# Editing a nanobody against a rhodanese domain-containing protein

Target, a rhodanese domain-containing protein from Obtectomera: MSILRTIIRKYSKMADPARVVKFYDMLKYIHEPTKVIIDVRNPDEFKEGNIPTSKNIPVGVIREALSMTEEVFKKTYLNEKPLESAEIIFYCKSGKRATVALEHALELGYSKSKVYIGSYDDWSTH

Starting binder, a nanobody (VHH): QVQLVESGGGLVQAGGSLRLSCAASGSISGMVRRGWYRQAPGKQRELVAAIYTNGVILYADSVKGRFTLSRDNAKNTVYLQMNSLKPEDTAVYYCNVASDRFYWGQGTQVTVSS

Folding the sequences together gives this model.
Amino acid sequence: MSILRTIIRKYSKMADPARVVKFYDMLKYIHEPTKVIIDVRNPDEFKEGNIPTSKNIPVGVIREALSMTEEVFKKTYLNEKPLESAEIIFYCKSGKRATVALEHALELGYSKSKVYIGSYDDWSTH
Amino acid sequence: QVQLVESGGGLVQAGGSLRLSCAASGSISGMVRRGWYRQAPGKQRELVAAIYTNGVILYADSVKGRFTLSRDNAKNTVYLQMNSLKPEDTAVYYCNVASDRFYWGQGTQVTVSS
Repeated sequence: MSILRTIIRKYSKMADPARVVKFYDMLKYIHEPTKVIIDVRNPDEFKEGNIPTSKNIPVGVIREALSMTEEVFKKTYLNEKPLESAEIIFYCKSGKRATVALEHALELGYSKSKVYIGSYDDWSTH
Repeated sequence: QVQLVESGGGLVQAGGSLRLSCAASGSISGMVRRGWYRQAPGKQRELVAAIYTNGVILYADSVKGRFTLSRDNAKNTVYLQMNSLKPEDTAVYYCNVASDRFYWGQGTQVTVSS
């Protein structure tokens, strides 16, 4: 039972499977300008290595960032604020912080948001 | 570990001014913004002002035009200049640093008497 319960427990802690992105999806997405990839790790983690095209917005400030006006967001992050219709893919080190970021984004109306489970740990081993 | 040391709180008459300081010591790598929250008795803690590492500043609407947030990066210190104080500003003021989590100081009491 422990293996099945462990799998069920892991699944229930994670985002809706329909919102889960895998490594090979990420390989396509880094080439798609309509995909918004956000690294929610600390800046020092981001500086040491990150997924191409991603921007760093730590999970502690995701709700604040997505609640900014477009003007303030652009000044703060030097990038355009994602449109509400944008497909945002969150990642972190192992998926936990990214799942929290996804919850915040969904509450703010970013209904197409997704999470790369496995995150940078998975990315960096391929 | 980061440590946050607040100073400058106290008792002041309505219309008066106070200046709060928050010095950070220890490692603050990964910080993206710092600022001040406050909490009045029986109320939720609320953001007062925040400054991002690139210099962008946010203020709560209730303090806009009366409070000014500034920083001295060489001293790892942020300042909150509070002018035209009102009894409604009475609260414990907490220094805050944000990264992938929040770090808090112990708080400093500000009391504005009518």

Residues are numbered sequentially along each chain, not by an antibody scheme. All structures and outcomes here are computed predictions, and none comes from an experiment.

The site on the target combines a polar stretch from N42 to E45, nearby R97, the P58–V61 loop, and helical residues including E64, K75 and T76. In the starting binder, CDR1 sets V32 against target P43, P58 and V61, while R33 forms a salt bridge with target E64. CDR2 meets target E64, M68, K75 and T76, and D100 in CDR3 engages target N42 and R97. Each candidate carries one edit to the running best, which is initially the starting binder.

## The loops facing target N42, V61 and E64

For the binder carrying S99H, in CDR3, predicted association with the target is disfavored relative to the running best. Serine only grazes target N42, P58, G60 and V61, and with histidine the binder has no reliable placement. The ring may be too bulky for this space.

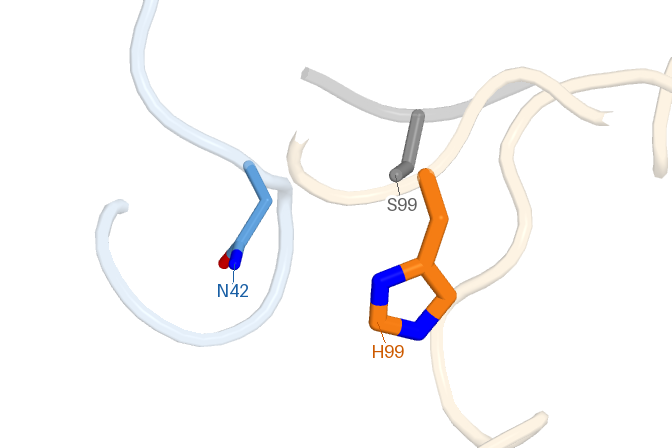
Binder edit S99H beside target N42, with the old side chain in gray, the new one in orange and the target in blue. The close-ups each come from a single predicted structure, whose polar contacts are dashed; the description keeps to bonds found in a majority of the models.

The predicted outcome of Y52N, in CDR2, is a loss in target engagement. Tyrosine hydrogen-bonds to target E64 and lies against E64, M68 and T76. The asparagine complex is uncertain, but so short a side chain probably cannot supply the same reach or surface.

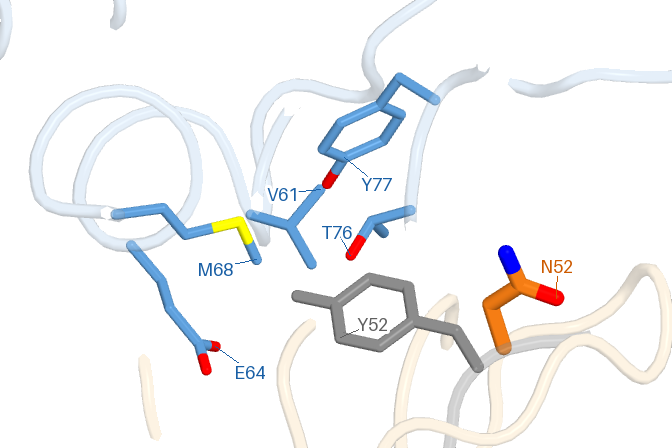
Binder edit Y52N with target V61, E64, M68, T76 and Y77.

As a result of G30S, in CDR1, predicted affinity is gained. Glycine brushes target N42, P43 and D44, whereas serine rests against N42, and binder R33 gains contact with target V61. Replacing flexible glycine may also steady the loop. The edit is carried forward.

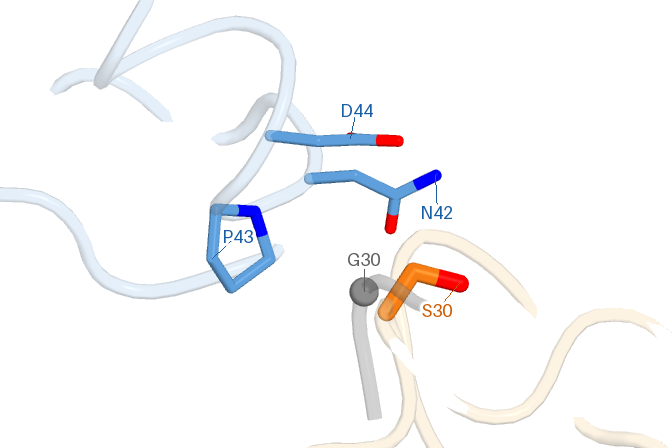
Binder edit G30S with target N42, P43 and D44.

With Y52R, modelled association is strongly disfavored. Arginine could in principle pair with target E64, yet no dependable arrangement of the complex emerges. A flexible, charged chain seems a poor substitute for the tyrosine ring that covers target M68 and T76.

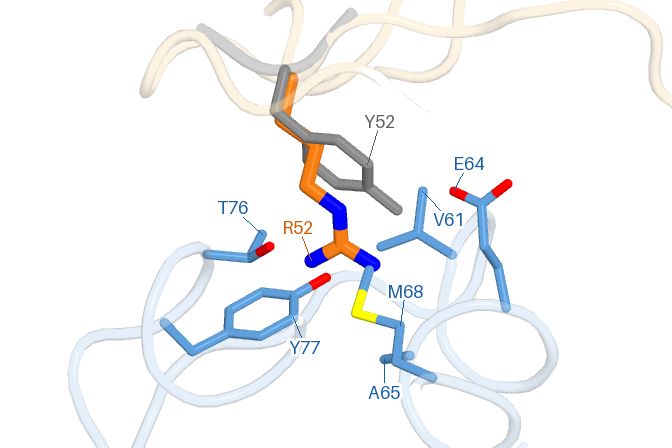
Binder edit Y52R, laid onto the earlier design's pose, with target V61, E64, A65, M68, T76 and Y77.

The computed outcome of V32A, in CDR1, is a large loss in engagement. Valine fits against the nonpolar patch of target P43, P58 and V61. Alanine leaves the binder's position unresolved, plausibly because a single methyl group cannot fill that patch.

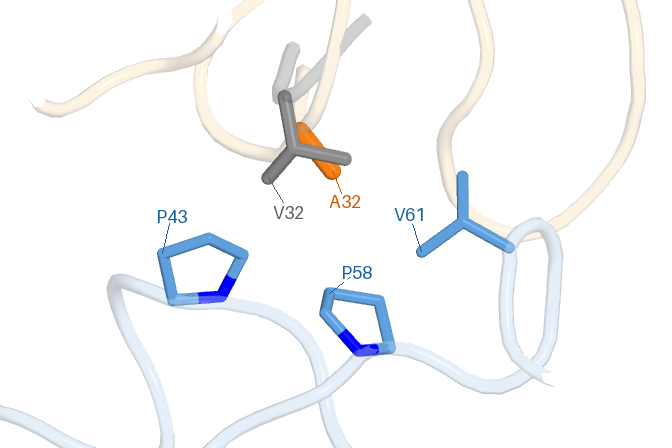
Binder edit V32A with target P43, P58 and V61.

## In and around the central contacts

I57T, in CDR2, brings a gain in predicted affinity. Neither isoleucine nor threonine makes lasting contact with the target, so the contacts do not explain the result. T57 joins S30 in the running best.

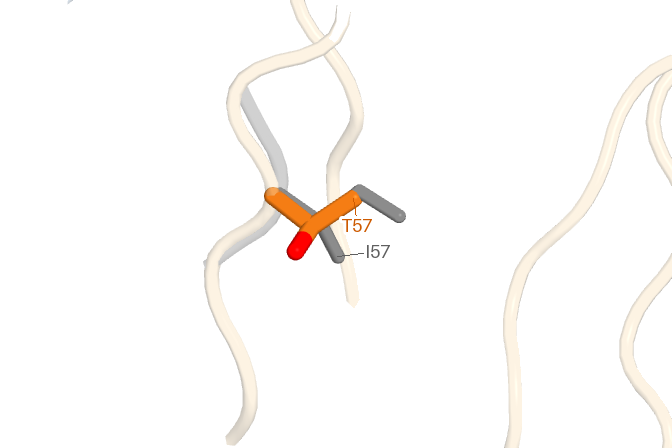
Binder edit I57T, with no target residue close enough to be drawn.

For the binder carrying S99D, predicted association is heavily disfavored. In the running best, the S99 backbone now hydrogen-bonds to the backbone of target G60. Aspartate preserves that bond, but neighboring binder D100 no longer lies against target R97. A larger, charged residue next to D100 may disturb its fit.

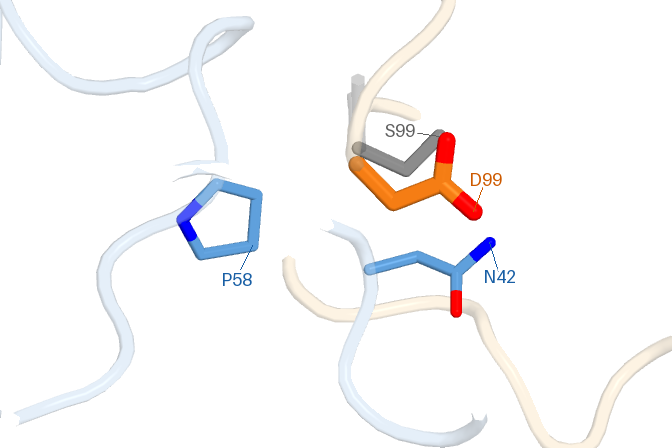
Binder edit S99D with target N42 and P58.

The modelled outcome of R33I, in CDR1, is a large loss. Arginine runs along target V61 and E64 and forms the salt bridge with E64. Isoleucine cannot pair with a carboxylate, and the complex becomes uncertain. Nonpolar contact alone appears insufficient here.

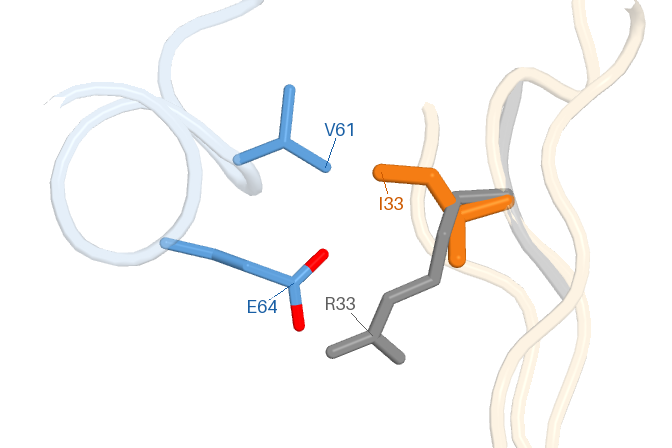
Binder edit R33I, laid onto the earlier design's pose, with target V61 and E64.

As a result of R34M, at the next CDR1 position, predicted affinity rises. Neither side chain holds a contact with the target, but binder S99 gains a hydrogen bond to target N42. The benefit is presumably indirect, perhaps through how the loops settle together. M34 is retained.

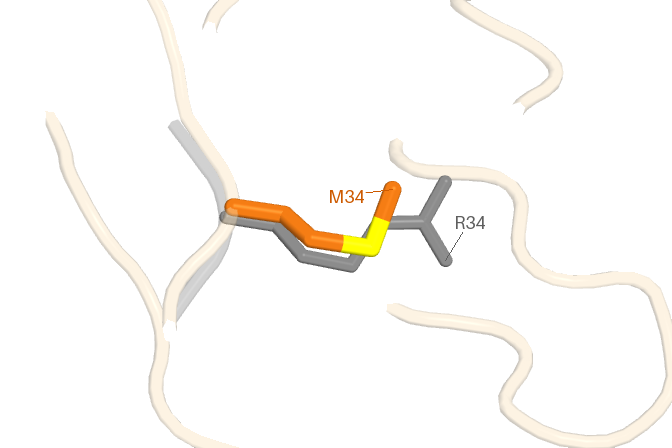
Binder edit R34M, with no target residue close enough to be drawn.

With N54D, in CDR2, computed association is strongly disfavored. Asparagine hydrogen-bonds to the backbone of target K75 and T76, while the aspartate candidate cannot be placed with confidence. The two side chains are similar in shape, but aspartate cannot donate hydrogen bonds to backbone carbonyls, which may account for the difference.

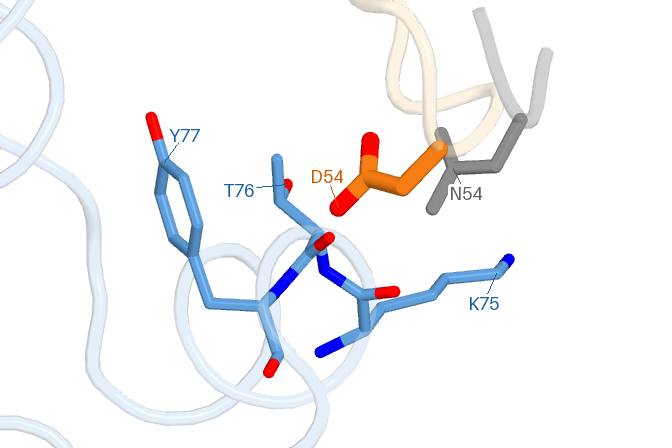
Binder edit N54D, laid onto the earlier design's pose, with target K75, T76 and Y77.

The predicted outcome of Y52W is a large loss in engagement. Tryptophan still covers target E64, M68 and T76, but the hydrogen bond to E64 disappears, as does the bond from binder N54 to the target T76 backbone. Together with the asparagine and arginine candidates, this suggests that the position needs both tyrosine's ring size and its hydroxyl.

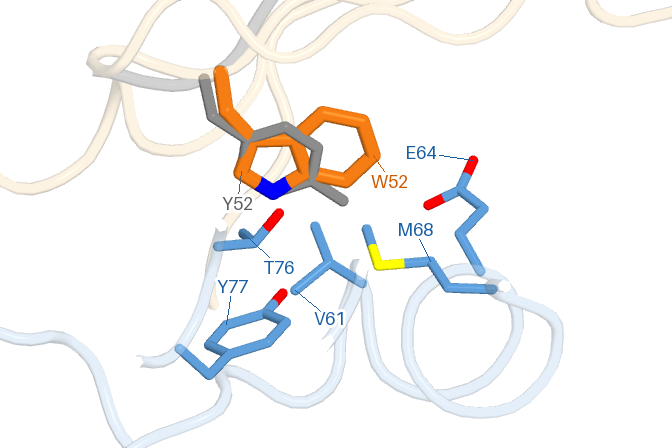
Binder edit Y52W with target V61, E64, M68, T76 and Y77.

## The surface around target N42 and G60

As a result of D100K, in CDR3, much predicted affinity is lost. Aspartate hydrogen-bonds to target N42 through both backbone and side chain and forms a salt bridge with target R97, although it sits near the like charge of target E45. Lysine yields no trustworthy model of the complex. Any attraction to E45 is probably outweighed by placing a positive charge beside R97.

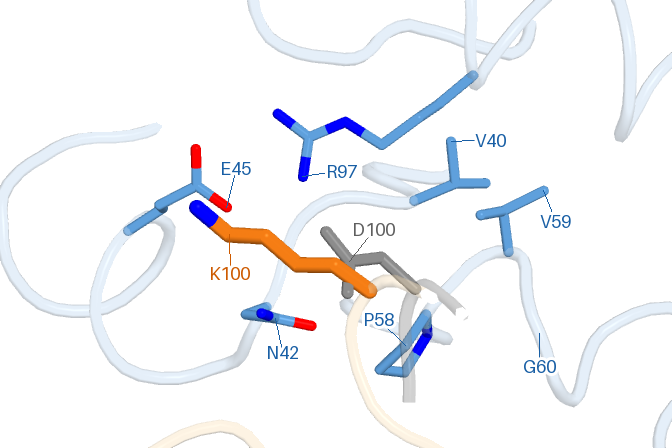
Binder edit D100K, laid onto the earlier design's pose, with target V40, N42, E45, P58, V59, G60 and R97.

For S99D, now made in the binder carrying M34, predicted association is again strongly disfavored. The backbone bond to target G60 survives, but aspartate merely touches target N42 where serine hydrogen-bonds to it. Binder D100 also loses a hydrogen bond to N42, and binder S29 loses close contact with target D44. The histidine and aspartate results both suggest a preference for a small, neutral side chain.

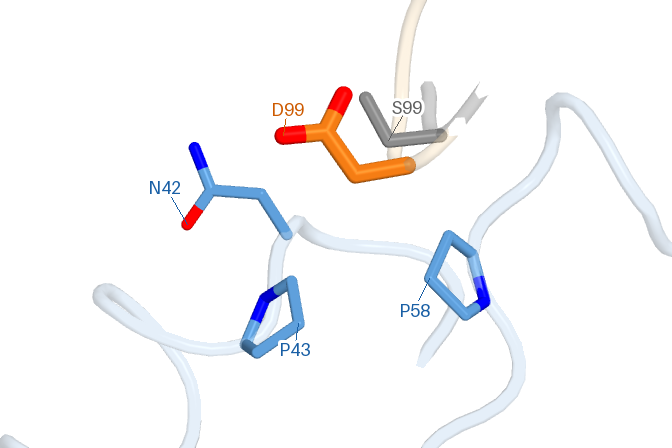
Binder edit S99D with target N42, P43 and P58.

The outcome of S30N is essentially no change in modelled engagement. Serine only skims target N42 in the running best, while asparagine contacts N42, P43 and D44 and hydrogen-bonds to the backbone and side chain of D44. Binder V32 also gains contact with target V61. However, binder S29 and R33 lose close contact with target D44 and V61, respectively, and binder S99 loses its bond to target N42. These changes appear to cancel, and S30 stays.

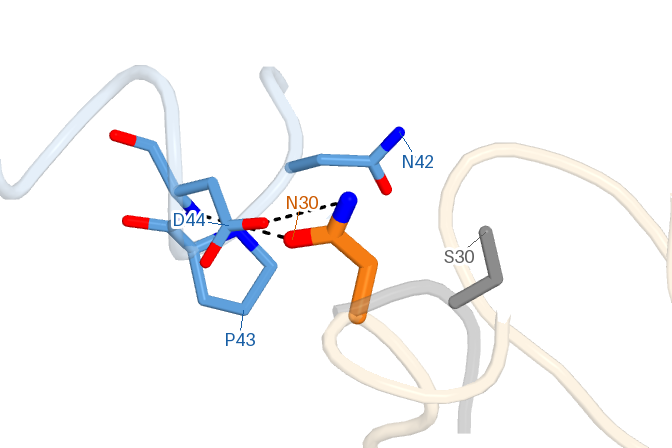
Binder edit S30N with target N42, P43 and D44.

F102W, in CDR3, produces a gain in predicted affinity. Both rings lie against target G60, whose lack of a side chain leaves its backbone accessible. Tryptophan adds a hydrogen bond to that backbone, presumably through the indole NH that phenylalanine lacks. W102 is carried forward.

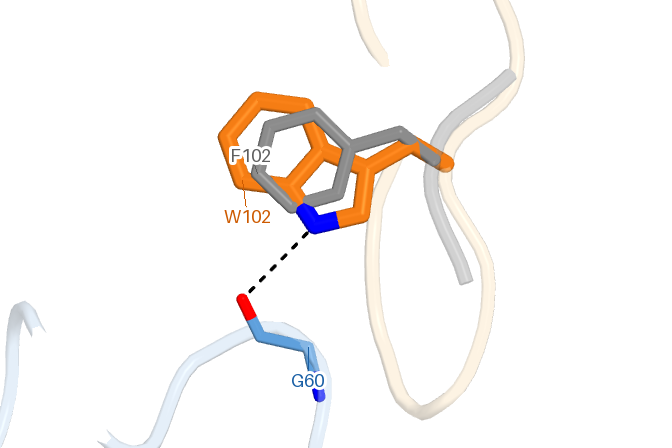
Binder edit F102W with target G60.

## CDR1 and the flank of CDR2

For the binder carrying S29N, in CDR1, predicted association is disfavored. Serine hydrogen-bonds to both the backbone and the side chain of target D44. Asparagine stays in contact with D44 but makes neither bond, and a new contact between binder V32 and target P58 does not appear to compensate.

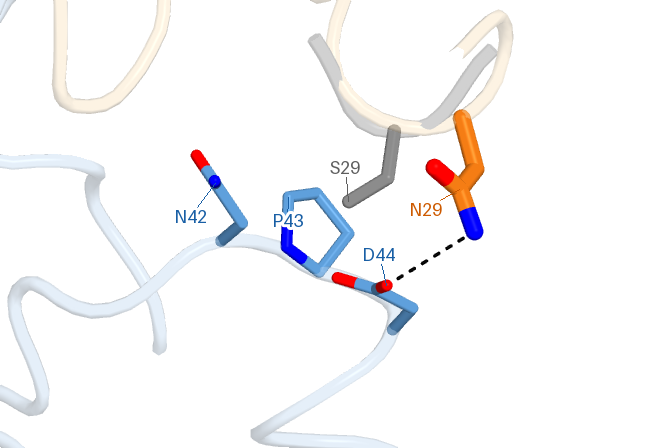
Binder edit S29N with target N42, P43 and D44.

The computed outcome of M34R, which restores the original residue, is a large loss. Position 34 still has no stable contact with the target, but binder S29 loses its hydrogen bond to the target D44 backbone. This agrees with the earlier preference for methionine, though the contacts leave the mechanism unclear.

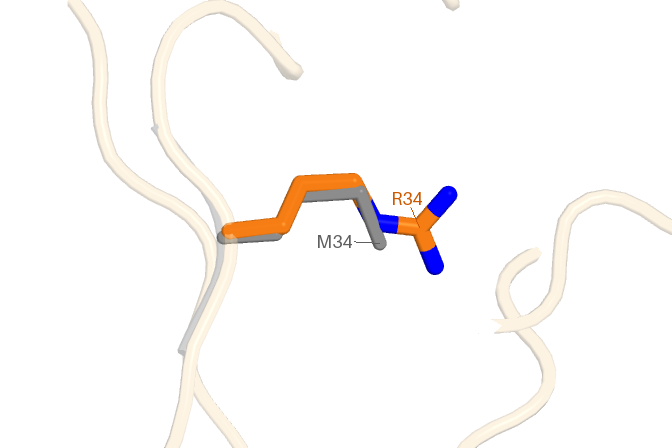
Binder edit M34R, with no target residue close enough to be drawn.

As a result of L58Q, in CDR2, predicted affinity falls sharply. Leucine rests against target E64, and with glutamine the binder's placement is uncertain. Although E64 is charged, the base of its side chain is hydrocarbon, which may suit leucine better than a polar amide.

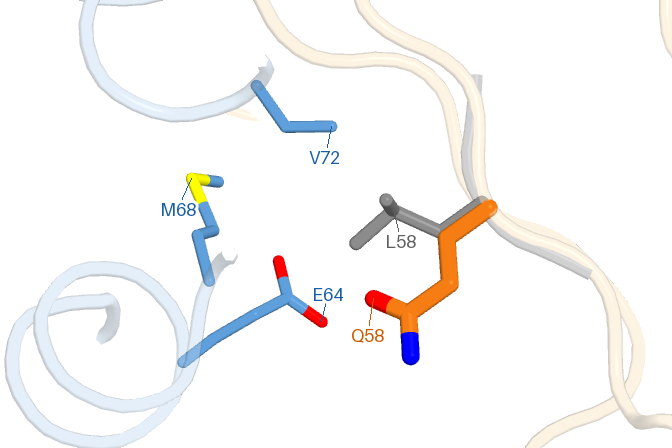
Binder edit L58Q, laid onto the earlier design's pose, with target E64, M68 and V72.

With S29M, modelled association is strongly disfavored. Methionine cannot reproduce the hydroxyl's hydrogen bonds to target D44, and no convincing complex is obtained. Since asparagine also fares worse than serine, the position seems to need a short donor as well as polarity.

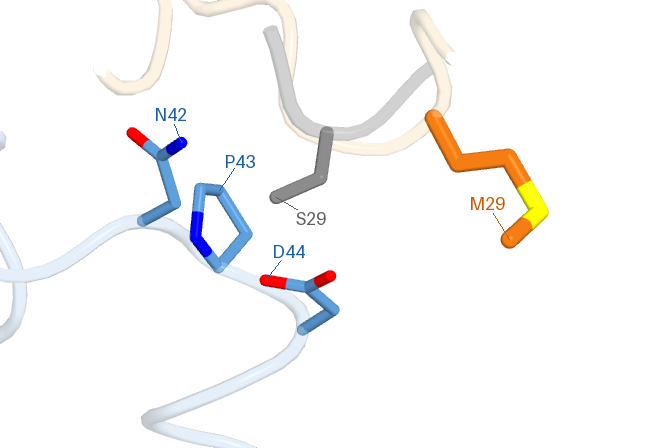
Binder edit S29M, laid onto the earlier design's pose, with target N42, P43 and D44.

## The complete interface

The best design overall carries G30S, R34M, I57T and F102W. It is predicted to bind far better than the starting binder, and its interface is modelled with confidence.

Final binder: QVQLVESGGGLVQAGGSLRLSCAASGSISSMVRMGWYRQAPGKQRELVAAIYTNGVTLYADSVKGRFTLSRDNAKNTVYLQMNSLKPEDTAVYYCNVASDRWYWGQGTQVTVSS

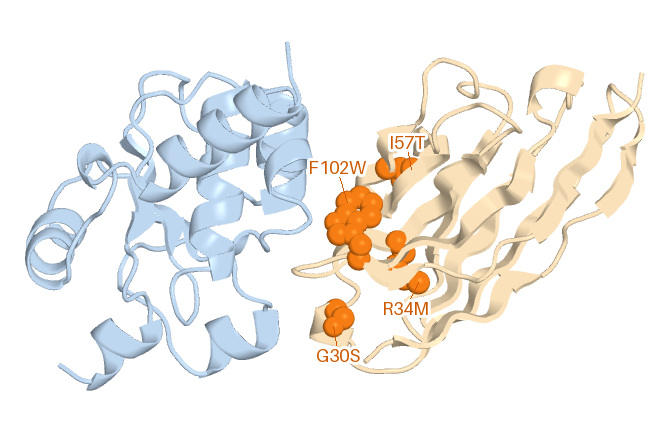
The final complex, with the target in pale blue, the binder in pale orange and the side chains that differ from the start as orange spheres.

Around target E64, the predictions favor a positive partner at binder R33, a ring with a hydroxyl at Y52 and a nonpolar side chain at L58. Next to these, binder N54 supplies a neutral donor for the backbone of target K75 and T76.

Across the rest of the site, they favor small hydroxyl side chains at binder S29 and S99, facing target D44 and N42, and an acid at binder D100 to pair with target R97. Binder V32 provides nonpolar bulk against target P43, and W102 offers a ring that can hydrogen-bond to the target G60 backbone. Binder position 30 does better with serine than glycine and accepts asparagine about equally. Away from direct contact, methionine is favored over arginine at 34 and threonine over isoleucine at 57.

The predictions argue against enlarging binder residues 29 or 99, shrinking 32, replacing the tyrosine at 52 or putting a polar amide at 58. They also disfavor removing the charge at 33, reversing it at 100, or introducing an acid at 54 or 99.